# Recognition of DnaA by a helical minibinder

The target is the chromosomal replication initiator protein DnaA from Mesorhizobium sp.

Target sequence: MREPWFHILDVTEARGRSIADIASEVALECGVDLCVMRSPLMLDHIVAARDKALARIRQERPDLSSRYVADYFHRDSSTIRHSWRRNGIYRRAA

Starting binder: SSEEFKAIMELYLSIVTSMKKNGSSREAMLAQIIDFMGEVKEEKENLSKKDLEEAKELIKKLFSIALQ

Structure prediction before any mutation:
């Protein structure tokens, strides 16, 4: 039987990067202003950039709860968790 | 799906267990448990009776770890 995929997240490691640092990096990569990324705007390219940031935050900082991350983005924690599920953040890398 | 939800259960066990080992605060671990309870609530209508009972048992285990 194959082992669970939780090894993919390296949950035993402490990381120094803040949500703001990670989000800023993704915002730059996507060409989206960080303020716009944190805004309630739901334009497709902004949503895509925001989802990319959420995925990277989960990968680098699995110790941060969805509620904590949601506060940064002014959203419901369920919205954050739904983004993570959509992007497969809980699955083993192939 | 049931396989997806079991992976989520294993993830939260791993997160809270690692946080305990690394000396994370009780409050930080409790926040993770609350997140998992939210996952269970959202999936309640889609989970089998067995999976729901397993999730409830996991919640108890997570609290035990956090409060040790």
């Amino acid at each position: 039987m194959r082992e669970p995929w939780f090894h993919i997240l390296d949950v035993t490691e402490a990381r120094g990067r803040s949500i703001a640092d990670i989000a800023s990096e993704v915002a730059l990569e996507c060409g989206v202003d960080l303020c716009v990324m944190r805004s309630p705007l739901m334009l497709d390219h902004i949503v895509a950039a925001r989802d990319k940031a959420l995925a990277r935050i989960r990968q680098e900082r699995p110790d941060l709860s969805s509620r904590y991350v949601a506060d940064y983005f002014h959203r419901d924690s369920s919205t954050i968790r739904h983004s993570w599920r959509r992007n497969g953040i809980y699955r083993r890398a192939a | 799906s049931s396989e997806e939800f079991k992976a989520i259960m294993e993830l939260y066990l791993s997160i809270v267990t690692s946080m305990k080992k690394n000396g994370s605060s009780r409050e930080a671990m409790l926040a993770q448990i609350i997140d998992f309870m939210g996952e269970v609530k959202e999936e309640k209508e889609n989970l089998s009776k067995k999976d729901l009972e397993e999730a409830k048992e996991l919640i108890k285990k997570l609290f035990s770890i956090a409060l040790q």

Every structure and outcome described here comes from computational prediction, and none has been measured.

## The start of helix 1

Trial 1 makes the mutation A7→E in the binder's helix 1, where the alanine rests against the target's Y90. It is predicted to be neutral. The glutamate lies along the target's R92 and forms a salt bridge with it, apparently an even trade for the Y90 contact. The starting binder remains the reference, the best design so far, on which each trial is built.

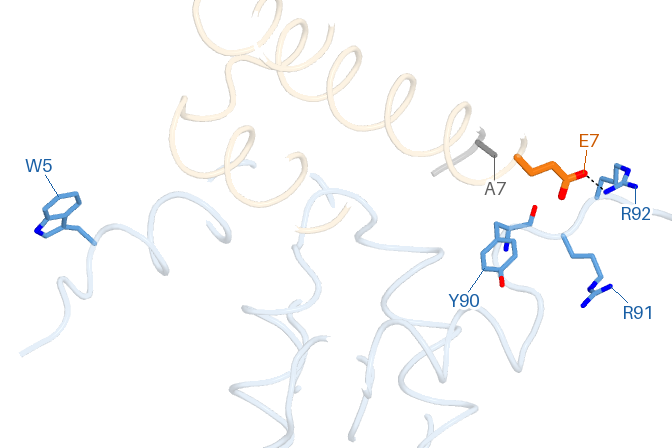
A7→E beside the target's Y90 and R92, with the old side chain in gray, the new one in orange and target residues in blue. Dashes in these pictures mark polar contacts in a single prediction; the text follows the consensus of the predictions, so the two can differ.

Trial 2 tests I8→M, replacing an isoleucine that packs against the target's R85 and Y90. Predicted binding is stronger, and the variant becomes the reference. The methionine leans on Y90, while the binder's E4 exchanges a hydrogen bond to Y90 for a salt bridge with the target's R91. A flexible, unbranched side chain may settle against the aromatic ring more easily.

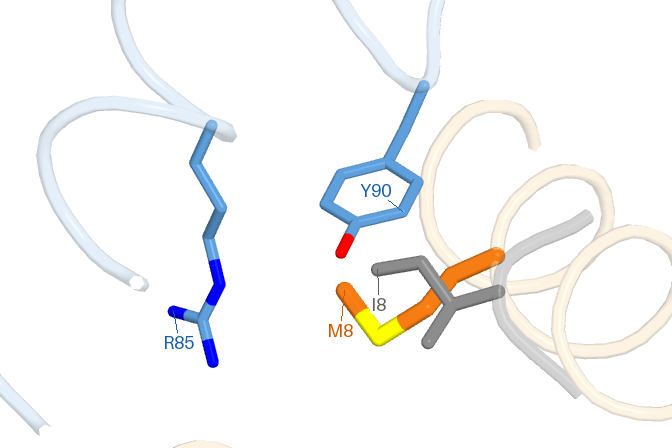
I8→M with the target's R85 and Y90.

## Both helices and the connecting loop

In helix 2, the binder's Q32 hydrogen-bonds to the backbone of the target's P62 and D63. Trial 3 introduces Q32→I, and the result is far inferior by the score. No reliable binding pose emerges. An isoleucine side chain cannot make hydrogen bonds, and this version of the binder seems to depend on them to hold the target's loop.

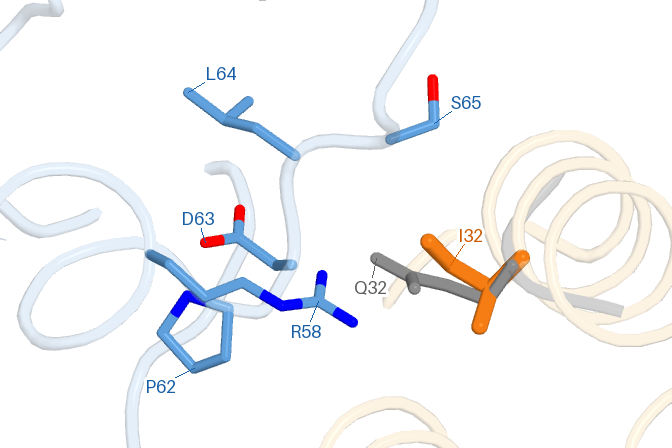
Q32→I laid onto the earlier design's pose, near the target's P62 and D63.

Trial 4, S24→A, alters a binder loop residue with no persistent contact to the target. Predicted binding is essentially unchanged, and the reference is kept. The alanine finds no partner either, so the serine's hydroxyl appears to contribute little.

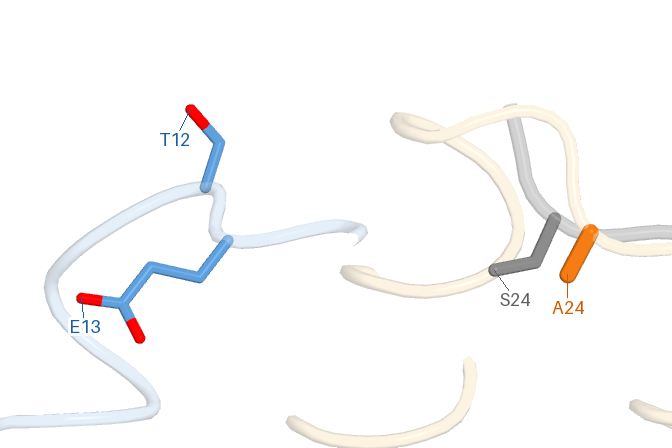
S24→A with the target's T12 and E13.

Trial 5 returns to the methionine lying against the target's Y90, with M8→V. The mutation is predicted to be strongly deleterious, and the binder can no longer be placed with confidence. Valine is shorter than both methionine and the original isoleucine, which suggests that this position needs reach as well as hydrophobicity.

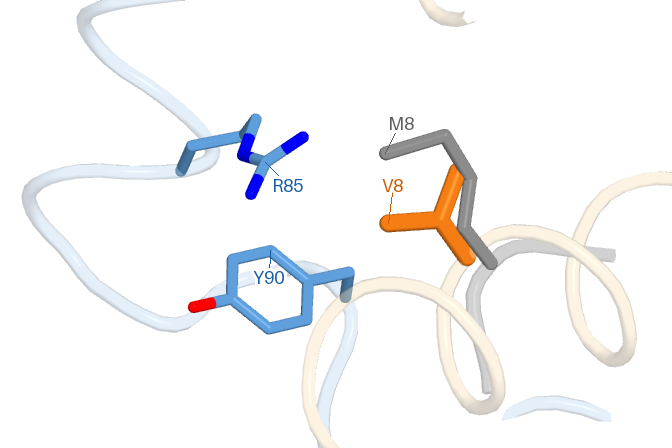
M8→V with the target's R85 and Y90.

The binder's E43, in helix 2, both packs against the target's R85 and forms a salt bridge with it. With E43→W in trial 6, predicted binding is weaker. Tryptophan preserves the packing but not the charge pair, and the binder's E42 loses a hydrogen bond to the target's H82. An aromatic face is evidently an incomplete substitute for a carboxylate here.

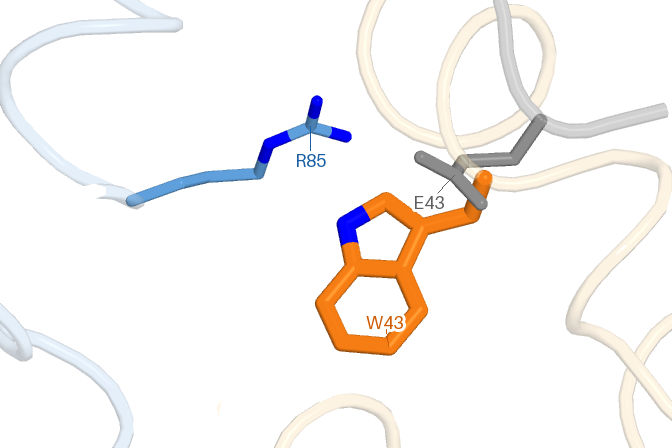
E43→W beside the target's R85.

Trial 7 makes I15→T in helix 1, where the isoleucine touches the target's P62. This variant is inferior by the score. Threonine still reaches P62, but the binder's L11 parts from the target's W5, and the bond between binder E42 and target H82 disappears. A smaller, more polar side chain probably supports the nonpolar patch less well.

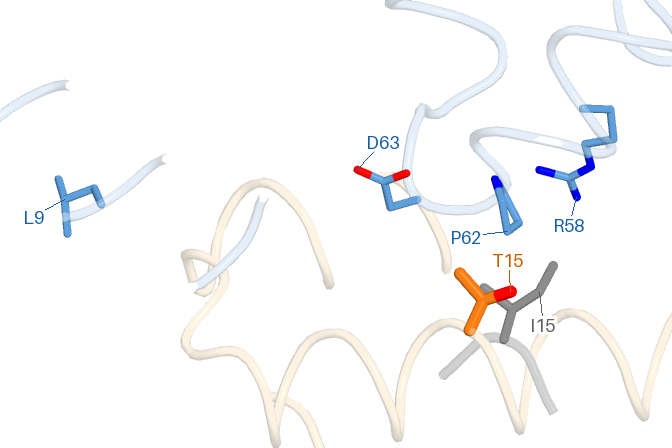
I15→T with the target's R58, P62 and D63.

Trial 8 combines L11→N and E42→D. The leucine packs on the target's W5 and Y90; the glutamate pairs with its R81 and hydrogen-bonds to its H82. Together the mutations are predicted to be deleterious. N11 retains only Y90, D42 merely grazes R81, and the binder's Y12 loses its hydrogen bond to the target's R58. Either the polar amide among aromatic rings or the shortened acid could be responsible.

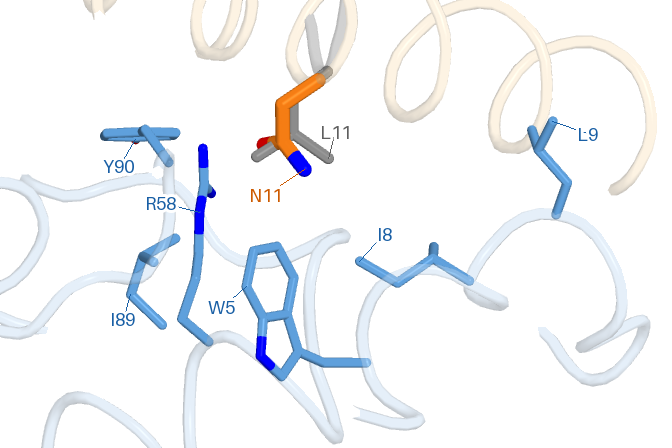
L11→N with the target's W5, R58 and Y90.

## The acids of helix 2 and the middle of helix 1

Trial 9 shortens another acid with E39→D. The glutamate lies against the target's R81 and makes salt bridges to both R81 and R85. Predicted binding is much stronger, and this design takes over as the reference. The aspartate keeps the R81 packing and the R85 bridge, while the R81 bridge goes, as does the bond from binder E42 to target H82. These contacts do not explain the gain, though a shorter side chain may lose less freedom on binding.

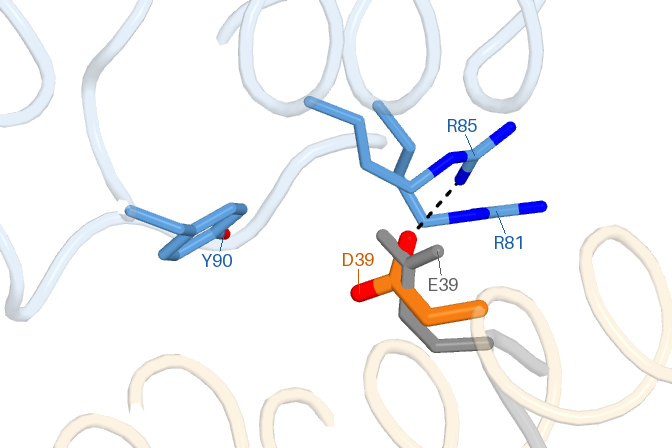
E39→D with the target's R81 and R85.

Trial 10 pairs two mutations in helix 1, E10→V and Y12→H. The glutamate only brushes the target's W5, whereas the tyrosine hydrogen-bonds to its R58. By the score the pair is greatly inferior, and it yields no dependable pose. Histidine may be too short to reach R58, and valine is less favorable in a helix, but the two effects cannot be separated.

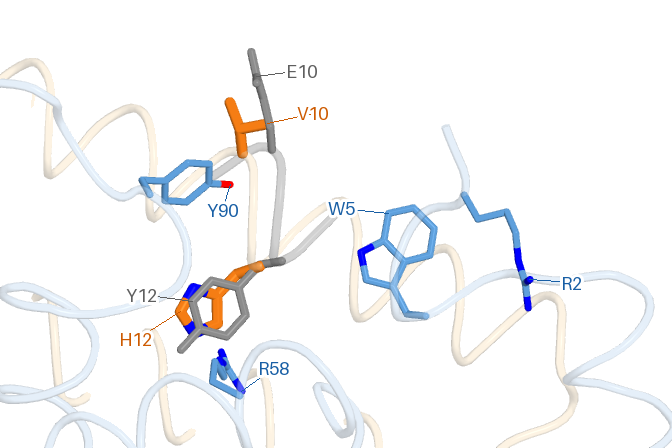
Y12→H and E10→V with the target's W5 and R58.

In trial 11, E10→Q accompanies E42→L. The binder's E10 has only its faint contact with the target's W5, while E42 now bridges the target's R81 and R85. The combination is predicted to be highly deleterious. Q10 has no lasting contact, and L42 scarcely meets R85. The binder's D39 trades packing on R81 for a salt bridge, its M8 leaves R85, and its D35 stops packing on the target's S65. Losing the acid between two arginines is a plausible cause, although the change at position 10 may contribute.

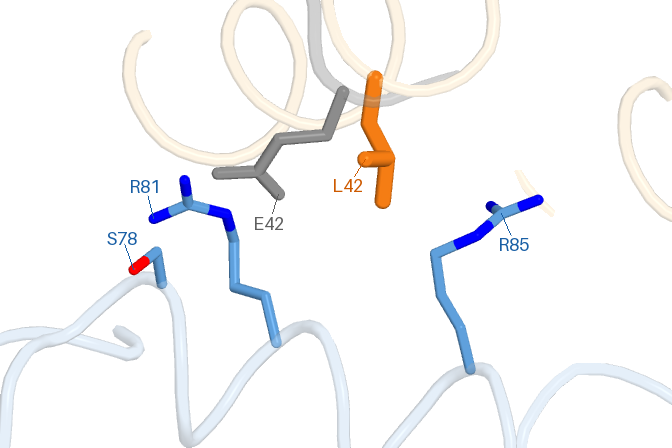
E42→L with the target's S78, R81 and R85.

Trial 12 applies A7→E and Q32→I together. In this reference the alanine touches the target's W5, and the glutamine still bonds to the backbone of its P62 and D63. Predicted binding is far weaker, with no trustworthy pose. The separate trials on earlier designs point to Q32→I as the likelier cause, since it had the same effect alone while A7→E was neutral.

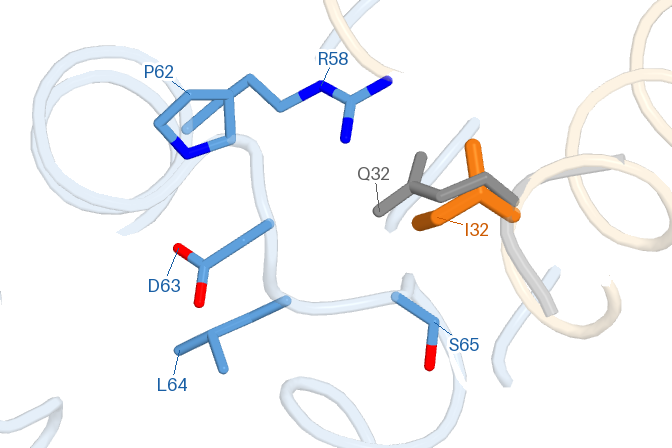
Q32→I laid onto the earlier design's pose, beside the target's P62, D63 and L64.

## Around the target's P62, D63 and S66

Trial 13 brings in L11→F and S24→Y. The leucine contacts the target's Y90, and the serine has no steady partner. The double mutant is superior by the score and becomes the reference. F11 spans the target's R58, P62 and Y90, while Y24 packs on its D63 and hydrogen-bonds to it. The binder's I15 also reaches D63. Both rings seem to fill space that the smaller residues left open, so neither can be credited alone.

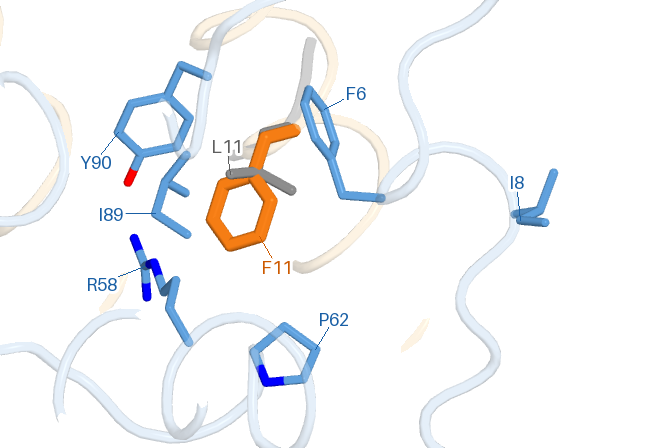
L11→F with the target's R58, P62 and Y90.

Trial 14 joins F11→Y with D35→N. The phenylalanine sits against the target's R58, P62 and Y90. The aspartate, in helix 2, packs on the target's S65, S66 and R81, hydrogen-bonds to both the backbone and side chain of S66, and forms a salt bridge with R81. Predicted binding becomes much weaker, and the complex has no well-defined pose. Asparagine lacks the charge that suits this network, but the added hydroxyl at position 11 might also be hard to accommodate.

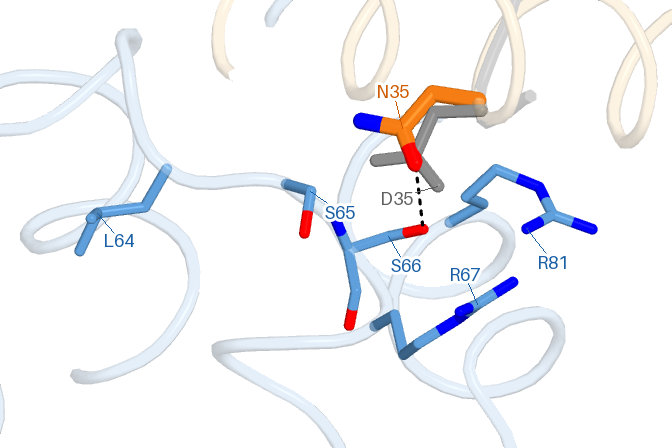
D35→N with the target's S65, S66 and R81.

Trial 15 enlarges the ring that contacts the target's R58, P62 and Y90, through F11→W. The mutation is predicted to be neutral, so phenylalanine stays. Tryptophan keeps all three partners and adds the target's W5, L9 and I89. The binder's Y24 and E42 gain contacts with the target's V11 and S78, respectively, while its I15 loses D63. The site appears to have room for a larger ring, but the extra contacts bring no clear advantage.

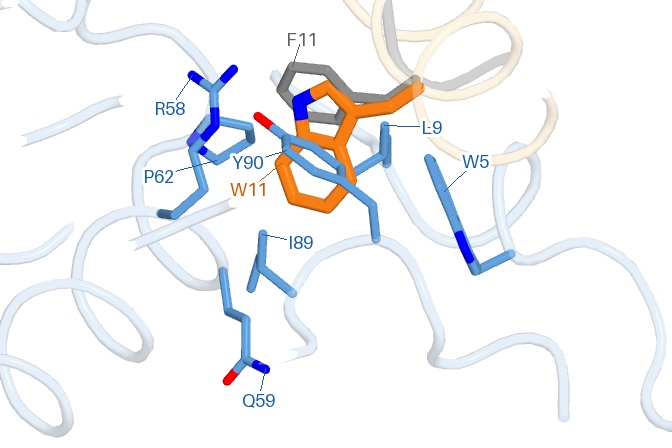
F11→W among the target's W5, L9, R58, P62, I89 and Y90.

In trial 16, D35→E lengthens the acid that engages the target's S65, S66 and R81. The variant is markedly inferior by the score and cannot be positioned reliably. Since the charge is preserved, geometry is the likely reason: one more methylene may carry the carboxylate past its hydrogen-bonding partners on S66.

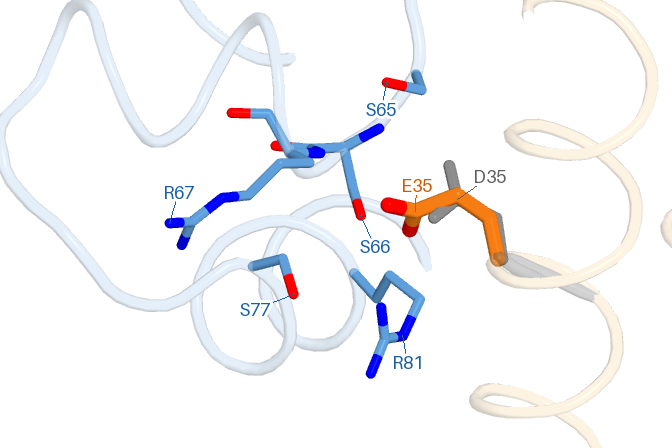
D35→E laid onto the earlier design's pose, with the target's S65, S66 and R81.

## Flanking contacts and the target's R85

Trial 17 makes Q32→I in the current reference, where the glutamine again bonds to the backbone of the target's P62 and D63. Predicted binding is about the same, and Q32 is retained. The isoleucine packs on the target's D63 and S65, and the binder's D35 no longer packs on R81. The contrast with trials 3 and 12 suggests that the binder's F11 and Y24 now hold this target loop well enough to make the glutamine's bonds dispensable.

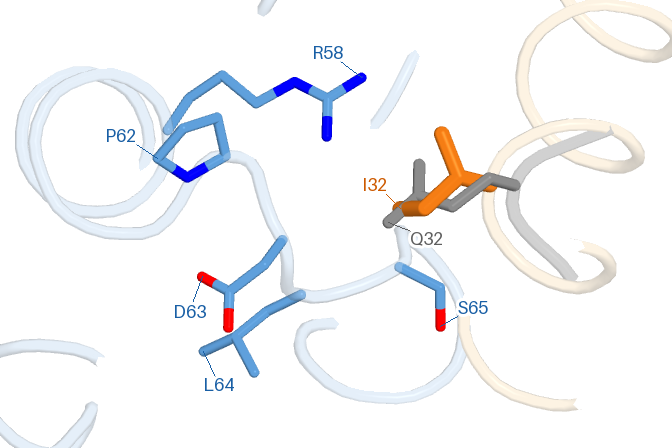
Q32→I with the target's P62, D63 and S65.

Trial 18 combines E4→K and Y24→H. The glutamate rests on the target's R91, and the tyrosine packs on and hydrogen-bonds to its D63. The pair is predicted to be neutral and is not carried forward. K4 lightly touches the target's R85 and Y90, and H24 keeps the D63 packing without the hydrogen bond. New contacts may compensate: the binder's E3 pairs with the target's R92, and its A7 meets Y90 and R91.

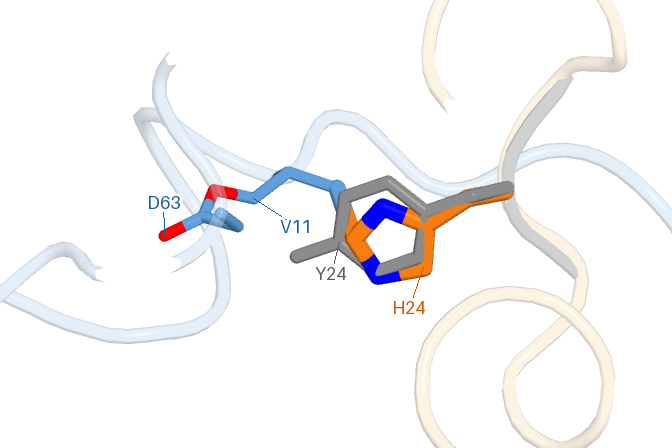
Y24→H with the target's V11 and D63, the old binder laid onto the new pose.

Trial 19 makes D39→E and E43→K. Both original acids form salt bridges with the target's R85, and E43 also packs against it. Predicted binding is substantially weaker. E39 packs on the target's R81 and bridges both arginines, but K43 puts a positive charge close to R85. Repulsion probably contributes, as may the reversal of the mutation adopted in trial 9.

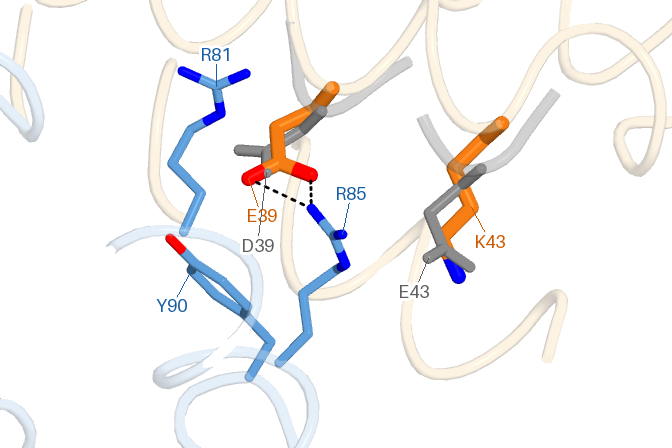
D39→E and E43→K with the target's R81 and R85.

## The interface as a whole

The best design overall is that of trial 13, carrying I8→M, L11→F, S24→Y and E39→D. Its predicted binding is far stronger than that of the starting binder, and its interface is modelled with confidence.

Final binder: SSEEFKAMMEFYLSIVTSMKKNGYSREAMLAQIIDFMGDVKEEKENLSKKDLEEAKELIKKLFSIALQ

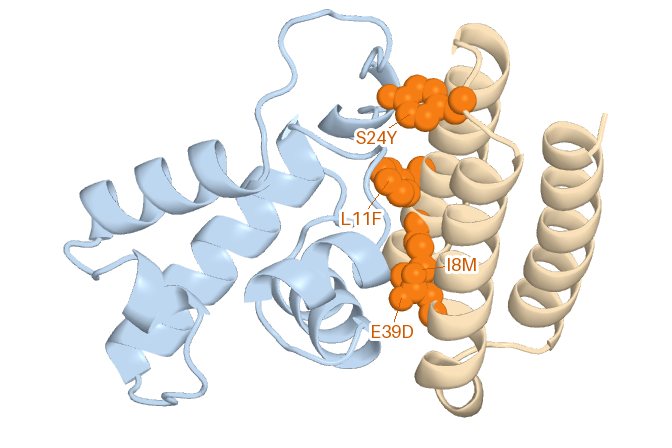
The final complex, with the target in pale blue, the binder in pale orange and the side chains that differ from the start as orange spheres.

Along helix 1, the predictions favor sizeable nonpolar side chains: methionine at position 8 against the target's R85 and Y90, phenylalanine or tryptophan at 11 between its R58, P62 and Y90, and isoleucine at 15 on its P62. Smaller or more polar replacements are best avoided. The binder's Y12, bonded to the target's R58, is worth keeping, though it was never changed alone. At the target's D63, they favor a ring at binder position 24 and glutamine at 32, with isoleucine tolerated there only in the design carrying F11 and Y24.

Along helix 2, the predictions favor acids of the right length facing the target's S66, R81 and R85: aspartate at positions 35 and 39, and glutamate at 43 and probably 42. They argue against lengthening D35, removing these negative charges or placing a positive charge beside the target's R85.